# Fitting an antibody Fv to the Pam3 baseplate plug protein gp18

A surface that mixes charged, polar and hydrophobic groups makes competing demands on a binder. Covering the hydrophobic groups is favorable, but every polar group stripped of water along the way needs a new partner. The site considered here, on the cyanophage baseplate Pam3 plug gp18 domain-containing protein, spreads such a mixture over strands, loops and a little helix.

Target sequence: MADSRYAFTPSENNNPPFQITVTLDGGNYIFKTWYNIYSRRWFFTLSDLNQNVIRNAPLISSTEALDINLVFNLFSQNTLIYRDDLGFIYVKDVSSS

Starting antibody Fv: VH: EVQLVQSGAEVKKPGESLKISCKASGYSFTSYWIGWVRQMPGKGLEWMGIIYPGNSDTRYSPSFQGQVTISADKSISTAYLQWSSLKASDTAMYYCARESLNTGIEDYWGQGTLVTVSS VL: DIQMTQSPSSLSASVGDRVTITCQASQDILFTLNWYQQKPGKAPKLLIYDAKKLQTGVPSRFSGSGSGTDFTLTISSLQPEDIATYYCQQDIYRSPHTFGQGTKVEIK

Predicted complex (target, then binder):
Amino acid sequence: MADSRYAFTPSENNNPPFQITVTLDGGNYIFKTWYNIYSRRWFFTLSDLNQNVIRNAPLISSTEALDINLVFNLFSQNTLIYRDDLGFIYVKDVSSS
Amino acid sequence: EVQLVQSGAEVKKPGESLKISCKASGYSFTSYWIGWVRQMPGKGLEWMGIIYPGNSDTRYSPSFQGQVTISADKSISTAYLQWSSLKASDTAMYYCARESLNTGIEDYWGQGTLVTVSS
Amino acid sequence: DIQMTQSPSSLSASVGDRVTITCQASQDILFTLNWYQQKPGKAPKLLIYDAKKLQTGVPSRFSGSGSGTDFTLTISSLQPEDIATYYCQQDIYRSPHTFGQGTKVEIK
Repeated sequence: MADSRYAFTPSENNNPPFQITVTLDGGNYIFKTWYNIYSRRWFFTLSDLNQNVIRNAPLISSTEALDINLVFNLFSQNTLIYRDDLGFIYVKDVSSS
Repeated sequence: EVQLVQSGAEVKKPGESLKISCKASGYSFTSYWIGWVRQMPGKGLEWMGIIYPGNSDTRYSPSFQGQVTISADKSISTAYLQWSSLKASDTAMYYCARESLNTGIEDYWGQGTLVTVSS
Repeated sequence: DIQMTQSPSSLSASVGDRVTITCQASQDILFTLNWYQQKPGKAPKLLIYDAKKLQTGVPSRFSGSGSGTDFTLTISSLQPEDIATYYCQQDIYRSPHTFGQGTKVEIK
């Protein structure tokens, strides 16, 4: 499976809530971002198609020098990273890198 | 069906102004980036810049910054490329193109507008 | 600014030949490399996006490979209708997007 990217640019104009479907380990999951007004930072929620929450965590950006896997310890065939400098969420295939 | 229909060919003299148009239909105009590509006679494609009509966010290639103006009128789903003072070197084919939602690829193209600038 | 260099600038091949066109980026662009076909007098047409993904309606004889800085477009068996100029394009950032110089493909 080739690497994939999904356009996402969180801004003050993120109305309505941003939601995409991503493929991880051959399955489809719902990746939703939302702004936490108390912590003043963006979060993501990863859910299965039955709406069971798998992970809810801060939306932390990777850099060119360092990938931060948002789904650490959850999937074996894919990593999921966010690059705010590029405006994309990336699903990387571990075997094809 | 997504369509981008550009305004007709133009023959101009150096120093004249020009505004060419790209009318979009078949999709939500304000939800997609739309851009312009130049092709000089016998030459390759040159990316000029893009606009997001929903908020007018406009970005230019360094080579075209200050040389042209990209704009949009969302009430009529139309993007524009504009020169204040044409040069002979502006003679080219100009394409508008829409970017995909999921990537920055140009998945739909207009038919092109030929601009000829000569004395 | 990211420069894209295509090779060769032109080529001539027979119907049925395997044709390869290369594209090199001046810096790492991950997999964000697209291929376009332009026939004379026509607007460009998207063939391949994100290095390897075939656009809907594009014949399976077209394929893409590569990542990082080095990318290849392959036509497994050249057909007469494949006479065109082929362009690579990077779009790693929102702006600018850069095209290669083009590769003209002819039937000999």

All structures and binding outcomes described here come from computation, and none has been measured. Residues are numbered sequentially along each chain, without an antibody numbering scheme. Binder residues are marked heavy or light, and the rest belong to the target. Each mutant is compared with the incumbent, the best design up to that point.

## The light-chain loops

The first mutant is light Arg94Glu, in CDR-L3, where the arginine only grazes target Phe88. Predicted binding is weakened relative to the incumbent, and the arginine stays. The mutant has no reliable pose, so any explanation is tentative, but an acid may be unwelcome near target Asp85.

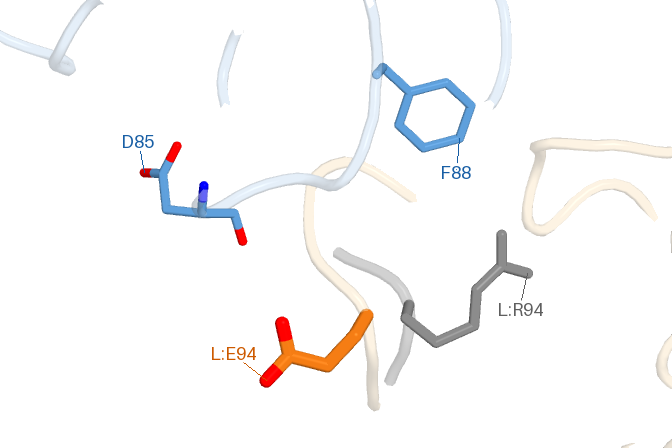
Light Arg94Glu is laid onto the incumbent's pose near target Asp85 and Phe88, with the old side chain gray, the new one orange and target residues blue. The close-ups each come from a single predicted structure, whose polar contacts are dashed; only those that persist from model to model count as bonds in the text.

Light Leu30Tyr + light Asp50Gln alters a CDR-L1 leucine that brushes target Leu86 and Tyr90, and a CDR-L2 aspartate that lies against target Arg5 in a salt bridge. Against the incumbent, the pair is predicted to make a poorer binder and is dropped. No dependable complex emerges. Loss of the salt bridge is a plausible cause, although the larger tyrosine could also contribute.

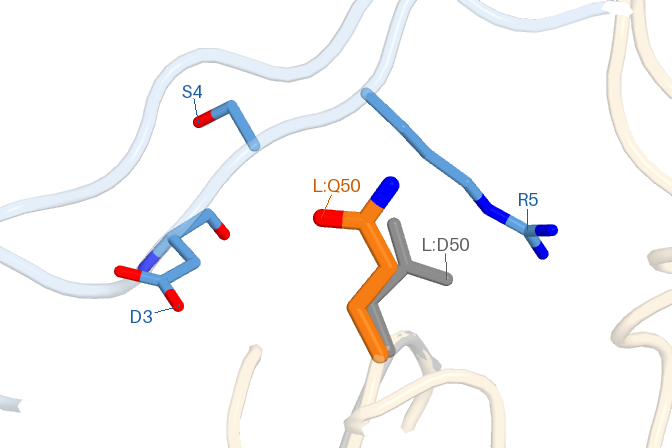
Light Asp50Gln is laid onto the incumbent's pose beside target Asp3, Ser4 and Arg5.

Light Lys53Thr shortens a CDR-L2 side chain that touches target Ala2 and hydrogen-bonds to Ser4 and the Asp3 backbone. Compared with the incumbent, it produces looser predicted binding, so the lysine remains. The new pose is uncertain, but threonine is probably too short to reach the same partners.

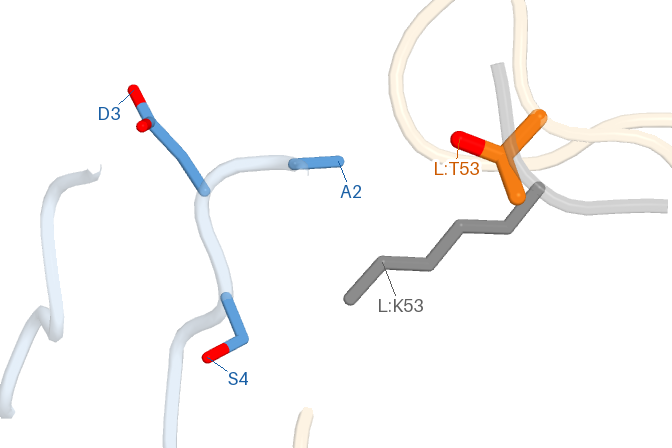
Light Lys53Thr is shown with target Ala2, Asp3 and Ser4.

Light Phe31Asp + light Thr32Tyr changes neighbors in CDR-L1. The phenylalanine lies across target Asp3, Ser4, Arg5 and Tyr90, and the threonine rests on Arg5. Grafting the pair onto the incumbent loosens its modelled grip, and neither is kept. The Fv cannot be placed with confidence. Either an acid in place of a ring near target Asp3 or added bulk beside Arg5 could be responsible.

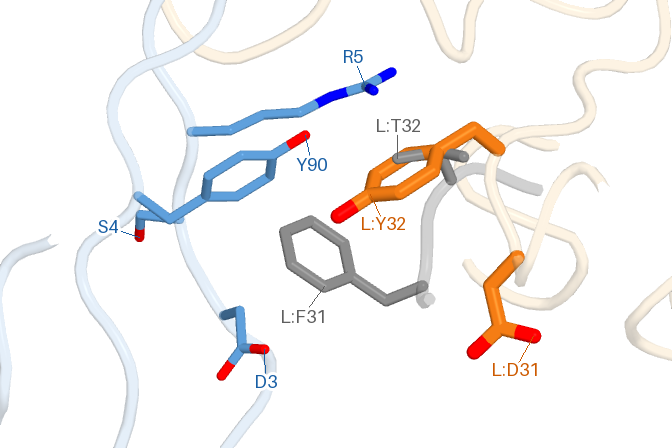
Light Phe31Asp + light Thr32Tyr is shown with target Asp3, Ser4, Arg5 and Tyr90.

## Along the target's N-terminal strand

Heavy Leu101Arg + heavy Asn102Arg falls in CDR-H3, where the leucine skims target Ala7 and the asparagine makes glancing contact with Arg5, Tyr6, Ala7 and Phe88. Bearing both substitutions, the Fv is predicted to bind more strongly and becomes the incumbent.

The pose shifts. Heavy Arg101 forms a backbone-to-backbone hydrogen bond with target Ala7, and heavy Arg102 does the same with Tyr6 while packing against it. Heavy Trp33 now meets target Thr9, and light Arg94 contacts Gly87 and pairs its backbone with that of Leu86. The gain may therefore owe more to reseating than to charge, and neither arginine can be credited alone.

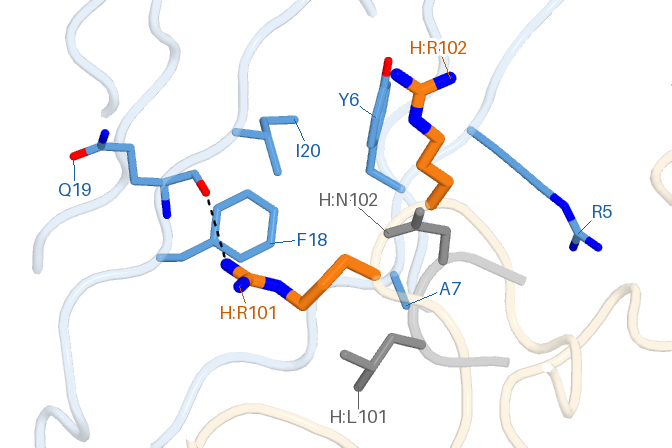
Heavy Leu101Arg + heavy Asn102Arg is shown with target Arg5, Tyr6, Ala7, Phe18, Gln19 and Ile20.

Heavy Ser31Thr + light Phe31Trp enlarges a CDR-H1 serine that just reaches target Pro16 and the ring that now covers target Asp3, Arg5 and Tyr90. Predicted binding is greatly weakened relative to the incumbent, which stands. There is no trustworthy pose to inspect. The indole may be too large for the site, but its effect cannot be separated from the threonine's.

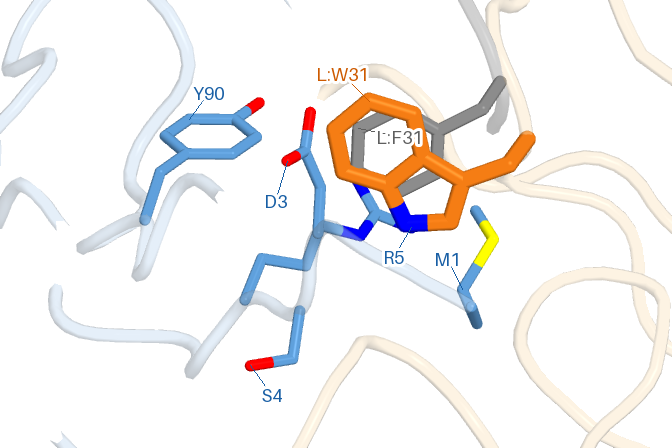
Light Phe31Trp is shown with target Met1, Asp3, Ser4, Arg5 and Tyr90.

Light Asp91Asn + light Ile92Val lies in CDR-L3. The aspartate holds target Arg5 through a salt bridge and a backbone hydrogen bond, and the isoleucine rests against Leu86. Against the incumbent, the pair is predicted to make a better binder and is carried forward.

Light Asn91 keeps the backbone bond and replaces the salt bridge with a hydrogen bond, while light Val92 still meets target Leu86. Across the interface, heavy Ser31 and heavy Arg101 gain hydrogen bonds to target Asn15. Since light Asp50 already offers Arg5 a countercharge, an amide may be cheaper to bury than another acid, though this mutant does not separate the substitutions.

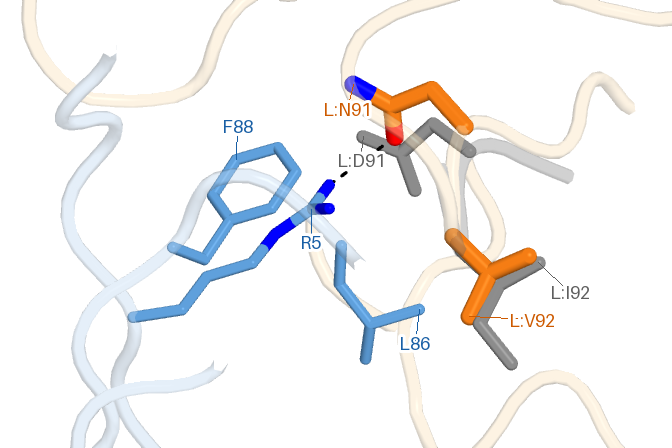
Light Asp91Asn + light Ile92Val is shown with target Arg5, Leu86 and Phe88.

Light Thr32Ala trims a side chain that presses on target Arg5. Compared with the incumbent, it produces tighter computed binding and is adopted. The alanine scarcely reaches Arg5, which suggests that the extra room lets this arginine settle among its other partners.

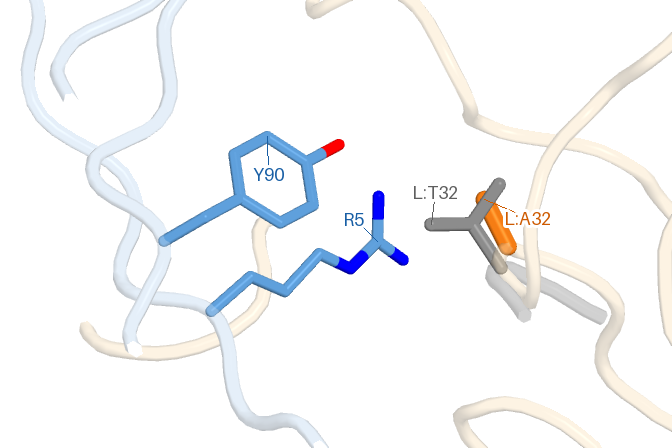
Light Thr32Ala is shown with target Arg5 and Tyr90.

Light Phe31Tyr + light Arg94His adds a hydroxyl to the ring over target Asp3, Ser4, Arg5 and Tyr90, and replaces the CDR-L3 arginine. That arginine now lies against target Ala7, Gly87 and Phe88, hydrogen-bonds to Thr9, forms a salt bridge with Glu12 and pairs backbones with Leu86. Grafting the pair onto the incumbent greatly loosens its predicted grip, and both are discarded. No credible pose results. Histidine probably lacks the necessary reach and charge, and the hydroxyl may add a penalty of its own.

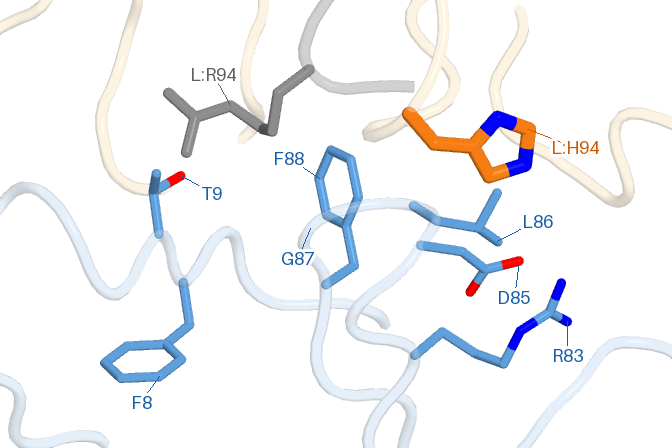
Light Arg94His is laid onto the incumbent's pose among target residues including Thr9, Leu86, Gly87 and Phe88.

## The heavy-chain loops

Heavy Tyr52Asp replaces a CDR-H2 tyrosine that leans on target Glu12 and hydrogen-bonds to the Asn15 backbone. Bearing this substitution, the Fv is expected to bind far less strongly, so the tyrosine stays. The aspartate finds no lasting contact, and hydrogen bonds from heavy Trp33 to target Glu12 and from heavy Asp57 to target Ser11 disappear. The ring probably supports this whole patch, whereas a short acid leaves a gap and may repel Glu12.

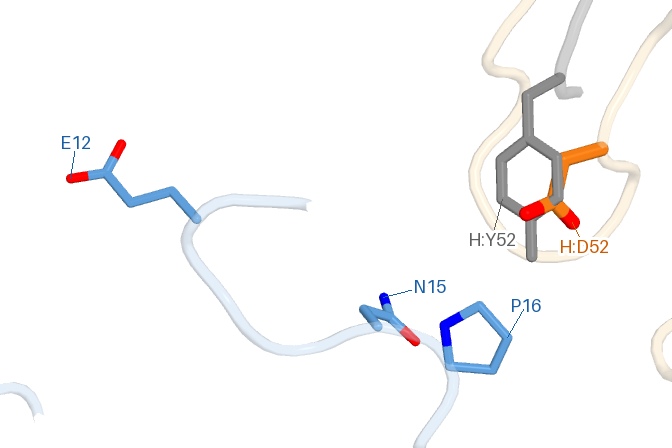
Heavy Tyr52Asp is shown with target Glu12, Asn15 and Pro16.

Heavy Ser31Ile puts a branched hydrocarbon where serine sits against target Pro16. Predicted binding is weakened relative to the incumbent, and the serine is retained. Isoleucine touches the same proline, so the contacts do not explain the loss.

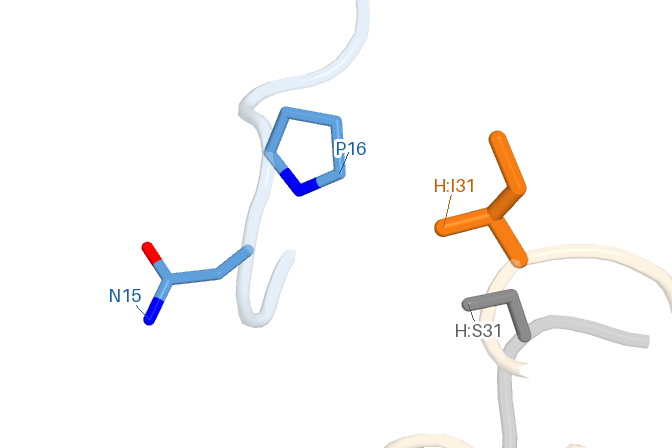
Heavy Ser31Ile is shown with target Asn15 and Pro16.

Heavy Arg102Lys + light Asp50Ser involves both chains. The arginine contacts target Tyr6 and now pairs backbones with Ala7, while the aspartate maintains its packing and salt bridge with Arg5. Against the incumbent, the pair is predicted to make a much poorer binder and is set aside. Its pose is unresolved. Lysine preserves a charge and serine removes one, making the salt bridge the likelier culprit, but neither change is tested alone.

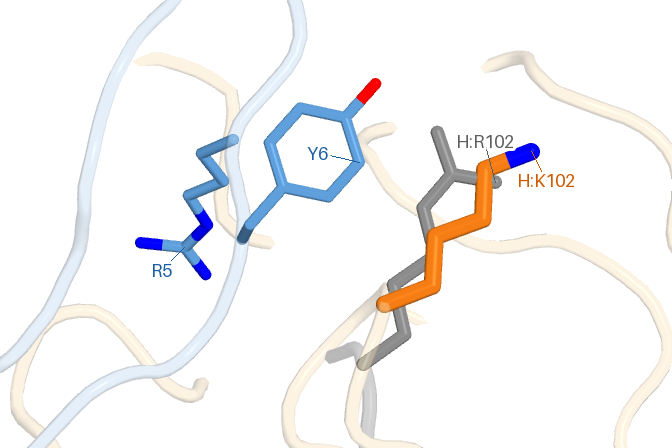
Heavy Arg102Lys is shown with target Arg5 and Tyr6.

Heavy Ser31Leu offers a differently shaped hydrocarbon in place of the serine on target Pro16. Compared with the incumbent, it produces looser modelled binding and is not kept. Leucine touches both Asn15 and Pro16, but heavy Tyr52 loses its hydrogen bond to target Asn15, and heavy Asn55 and heavy Asp57 lose theirs to Ser11. Bulk here may hinder close seating of the heavy chain, which would also fit the isoleucine and threonine mutants.

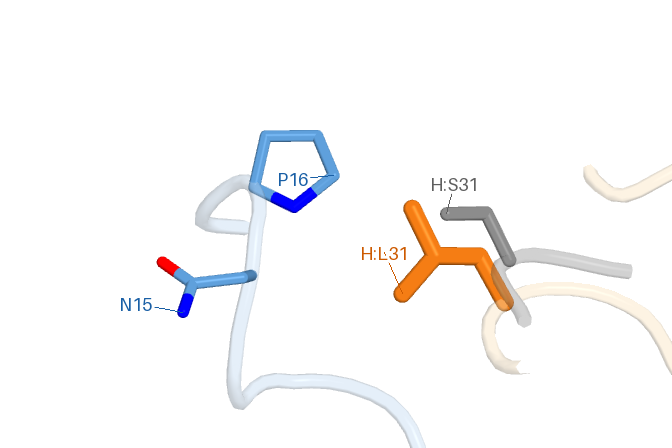
Heavy Ser31Leu is shown with target Asn15 and Pro16.

## CDR-L3 and CDR-H3

Light Pro96Arg changes a CDR-L3 residue with no persistent target contact. Grafting it onto the incumbent leaves the predicted grip about the same, and the proline stays. The new arginine also finds no steady partner, and light Arg94 loses its packing against target Gly87. The position seems to tolerate the change because it lies outside the contact surface.

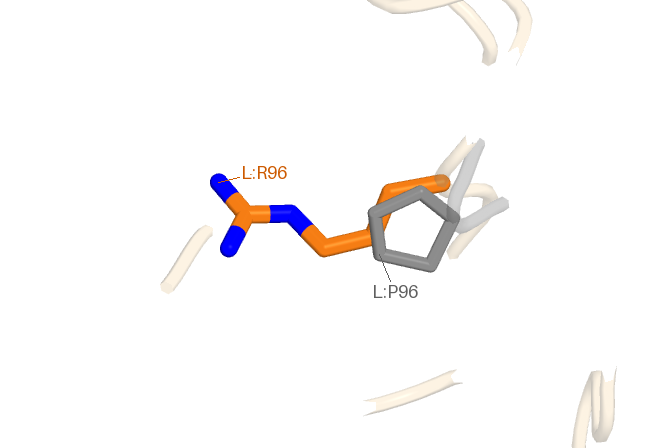
Light Pro96Arg is shown with no target residue near enough to draw.

Light Arg94Lys keeps the charge of the residue that spans target Ala7, Thr9, Glu12, Leu86, Gly87 and Phe88. Bearing the lysine, the Fv is predicted to bind less strongly, so the incumbent stands. The Glu12 salt bridge and Leu86 backbone bond survive, but the packing and the Thr9 hydrogen bond do not. Heavy Asn55 and heavy Asp57 also release target Ser11, and heavy Arg101 loses a salt bridge with Glu12. Charge alone appears insufficient without arginine's flat, hydrogen-bonding guanidinium group.

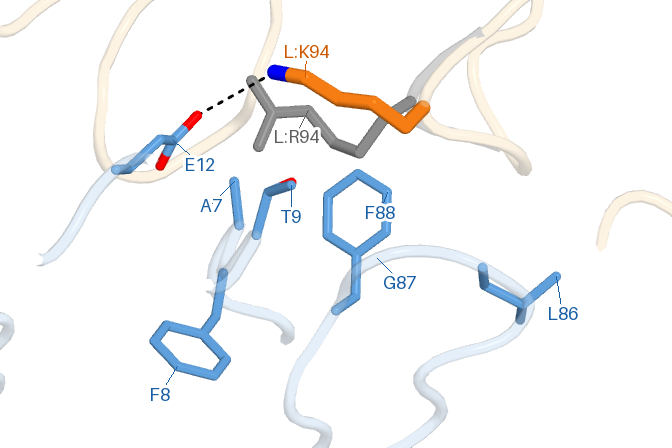
Light Arg94Lys is shown with target Ala7, Phe8, Thr9, Glu12, Leu86, Gly87 and Phe88.

Light Asn91Asp restores the starting residue where asparagine hydrogen-bonds to target Arg5 through backbone and side chain. Predicted binding is greatly weakened relative to the incumbent, and the asparagine remains.

The salt bridge returns alongside the backbone bond. Heavy Arg102 pairs backbones with target Tyr6, heavy Thr103 meets Arg5, and light Lys53 bonds to the Asp3 backbone. However, heavy Trp33 and heavy Tyr52 lose their hold on target Glu12, and the tyrosine also releases Asn15. The acid may draw the Fv toward the target's N-terminus at the expense of that patch. This single reversal shows that the amide itself matters in the present background.

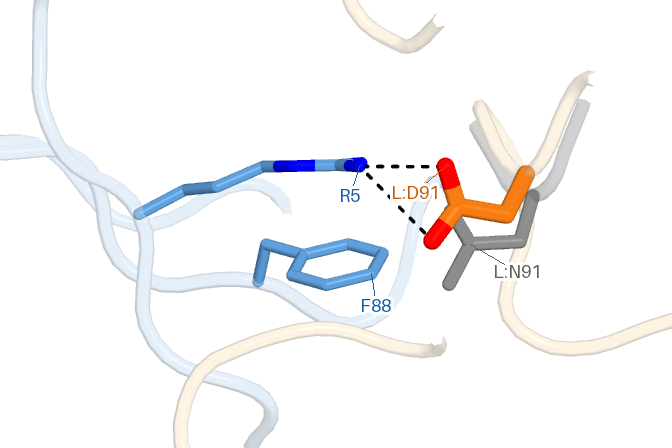
Light Asn91Asp is shown with target Arg5 and Phe88.

Light Arg94Phe puts an aromatic ring where arginine packs against target Ala7, Gly87 and Phe88 and bonds with Thr9, Glu12 and Leu86. Against the incumbent, it is predicted to make a far poorer binder and is rejected. No convincing pose is found. Phenylalanine is flat but has neither charge nor side-chain hydrogen-bond donors, so it presumably leaves the polar partners unsatisfied.

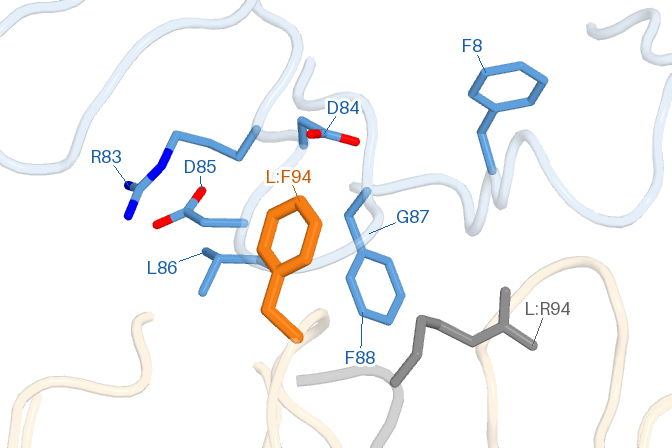
Light Arg94Phe is laid onto the incumbent's pose near target Phe8 and Arg83 through Phe88.

Heavy Ser100Asp adds an acid to CDR-H3, where the serine has no stable contact with the target. Compared with the incumbent, it produces tighter predicted binding and is adopted. The aspartate makes no stable contact either, so the interface offers no direct explanation. It might steady the loop beside heavy Arg101 and heavy Arg102.

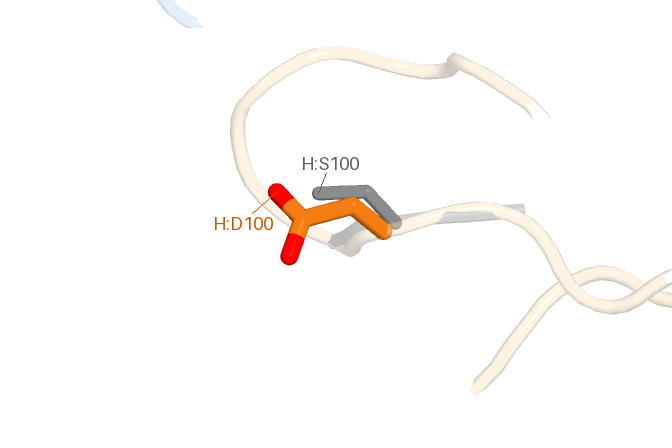
Heavy Ser100Asp is shown with no target residue near enough to draw.

## The whole interface

The best design carries heavy Ser100Asp + heavy Leu101Arg + heavy Asn102Arg + light Thr32Ala + light Asp91Asn + light Ile92Val. It is predicted to bind far better than the starting Fv, and its interface is modelled with confidence.

Final sequence: VH: EVQLVQSGAEVKKPGESLKISCKASGYSFTSYWIGWVRQMPGKGLEWMGIIYPGNSDTRYSPSFQGQVTISADKSISTAYLQWSSLKASDTAMYYCAREDRRTGIEDYWGQGTLVTVSS VL: DIQMTQSPSSLSASVGDRVTITCQASQDILFALNWYQQKPGKAPKLLIYDAKKLQTGVPSRFSGSGSGTDFTLTISSLQPEDIATYYCQQNVYRSPHTFGQGTKVEIK

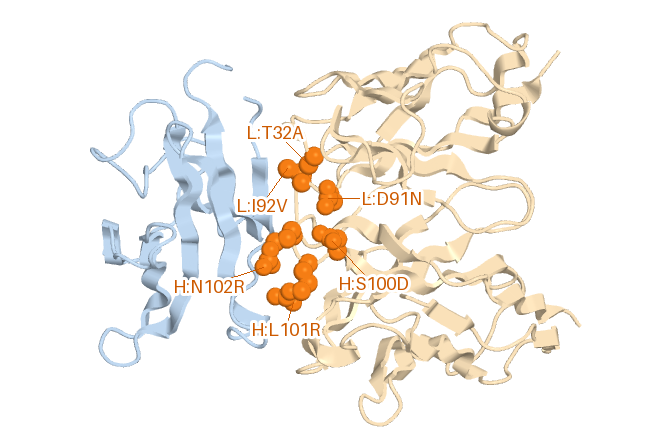
The final complex shows the target in pale blue and the binder in pale orange, with side chains that differ from the start as orange spheres.

Around target Arg5, the predictions favor an acid at light 50, a neutral amide at light 91, a small residue at light 32 and phenylalanine at light 31, although light 31 and light 50 change only in double mutants. A long hydrogen-bond donor at light 53 reaches target Ser4, while light Val92 and light Tyr93 cover Leu86. At light 94, arginine is preferred to every replacement tried, apparently because it combines packing with polar bonds.

On the heavy chain, the predictions favor tyrosine at 52 against target Glu12 and Asn15. Nearby, heavy Trp33 engages Thr9 and Glu12, and the polar heavy Asn55, Asp57 and Arg59 hydrogen-bond to target Ser11. The arginines at heavy 101 and 102 are favored as a pair, the first forming a salt bridge with target Glu12 and the second contacting Ala7, Gln19 and Ile20, with an acid beside them at heavy 100.

The models argue against bulky hydrocarbons at heavy 31 and acids at heavy 52, light 91 or light 94. They also warn against gaining a local contact, even a salt bridge, at the cost of the heavy chain's hold on target Ser11, Glu12 and Asn15.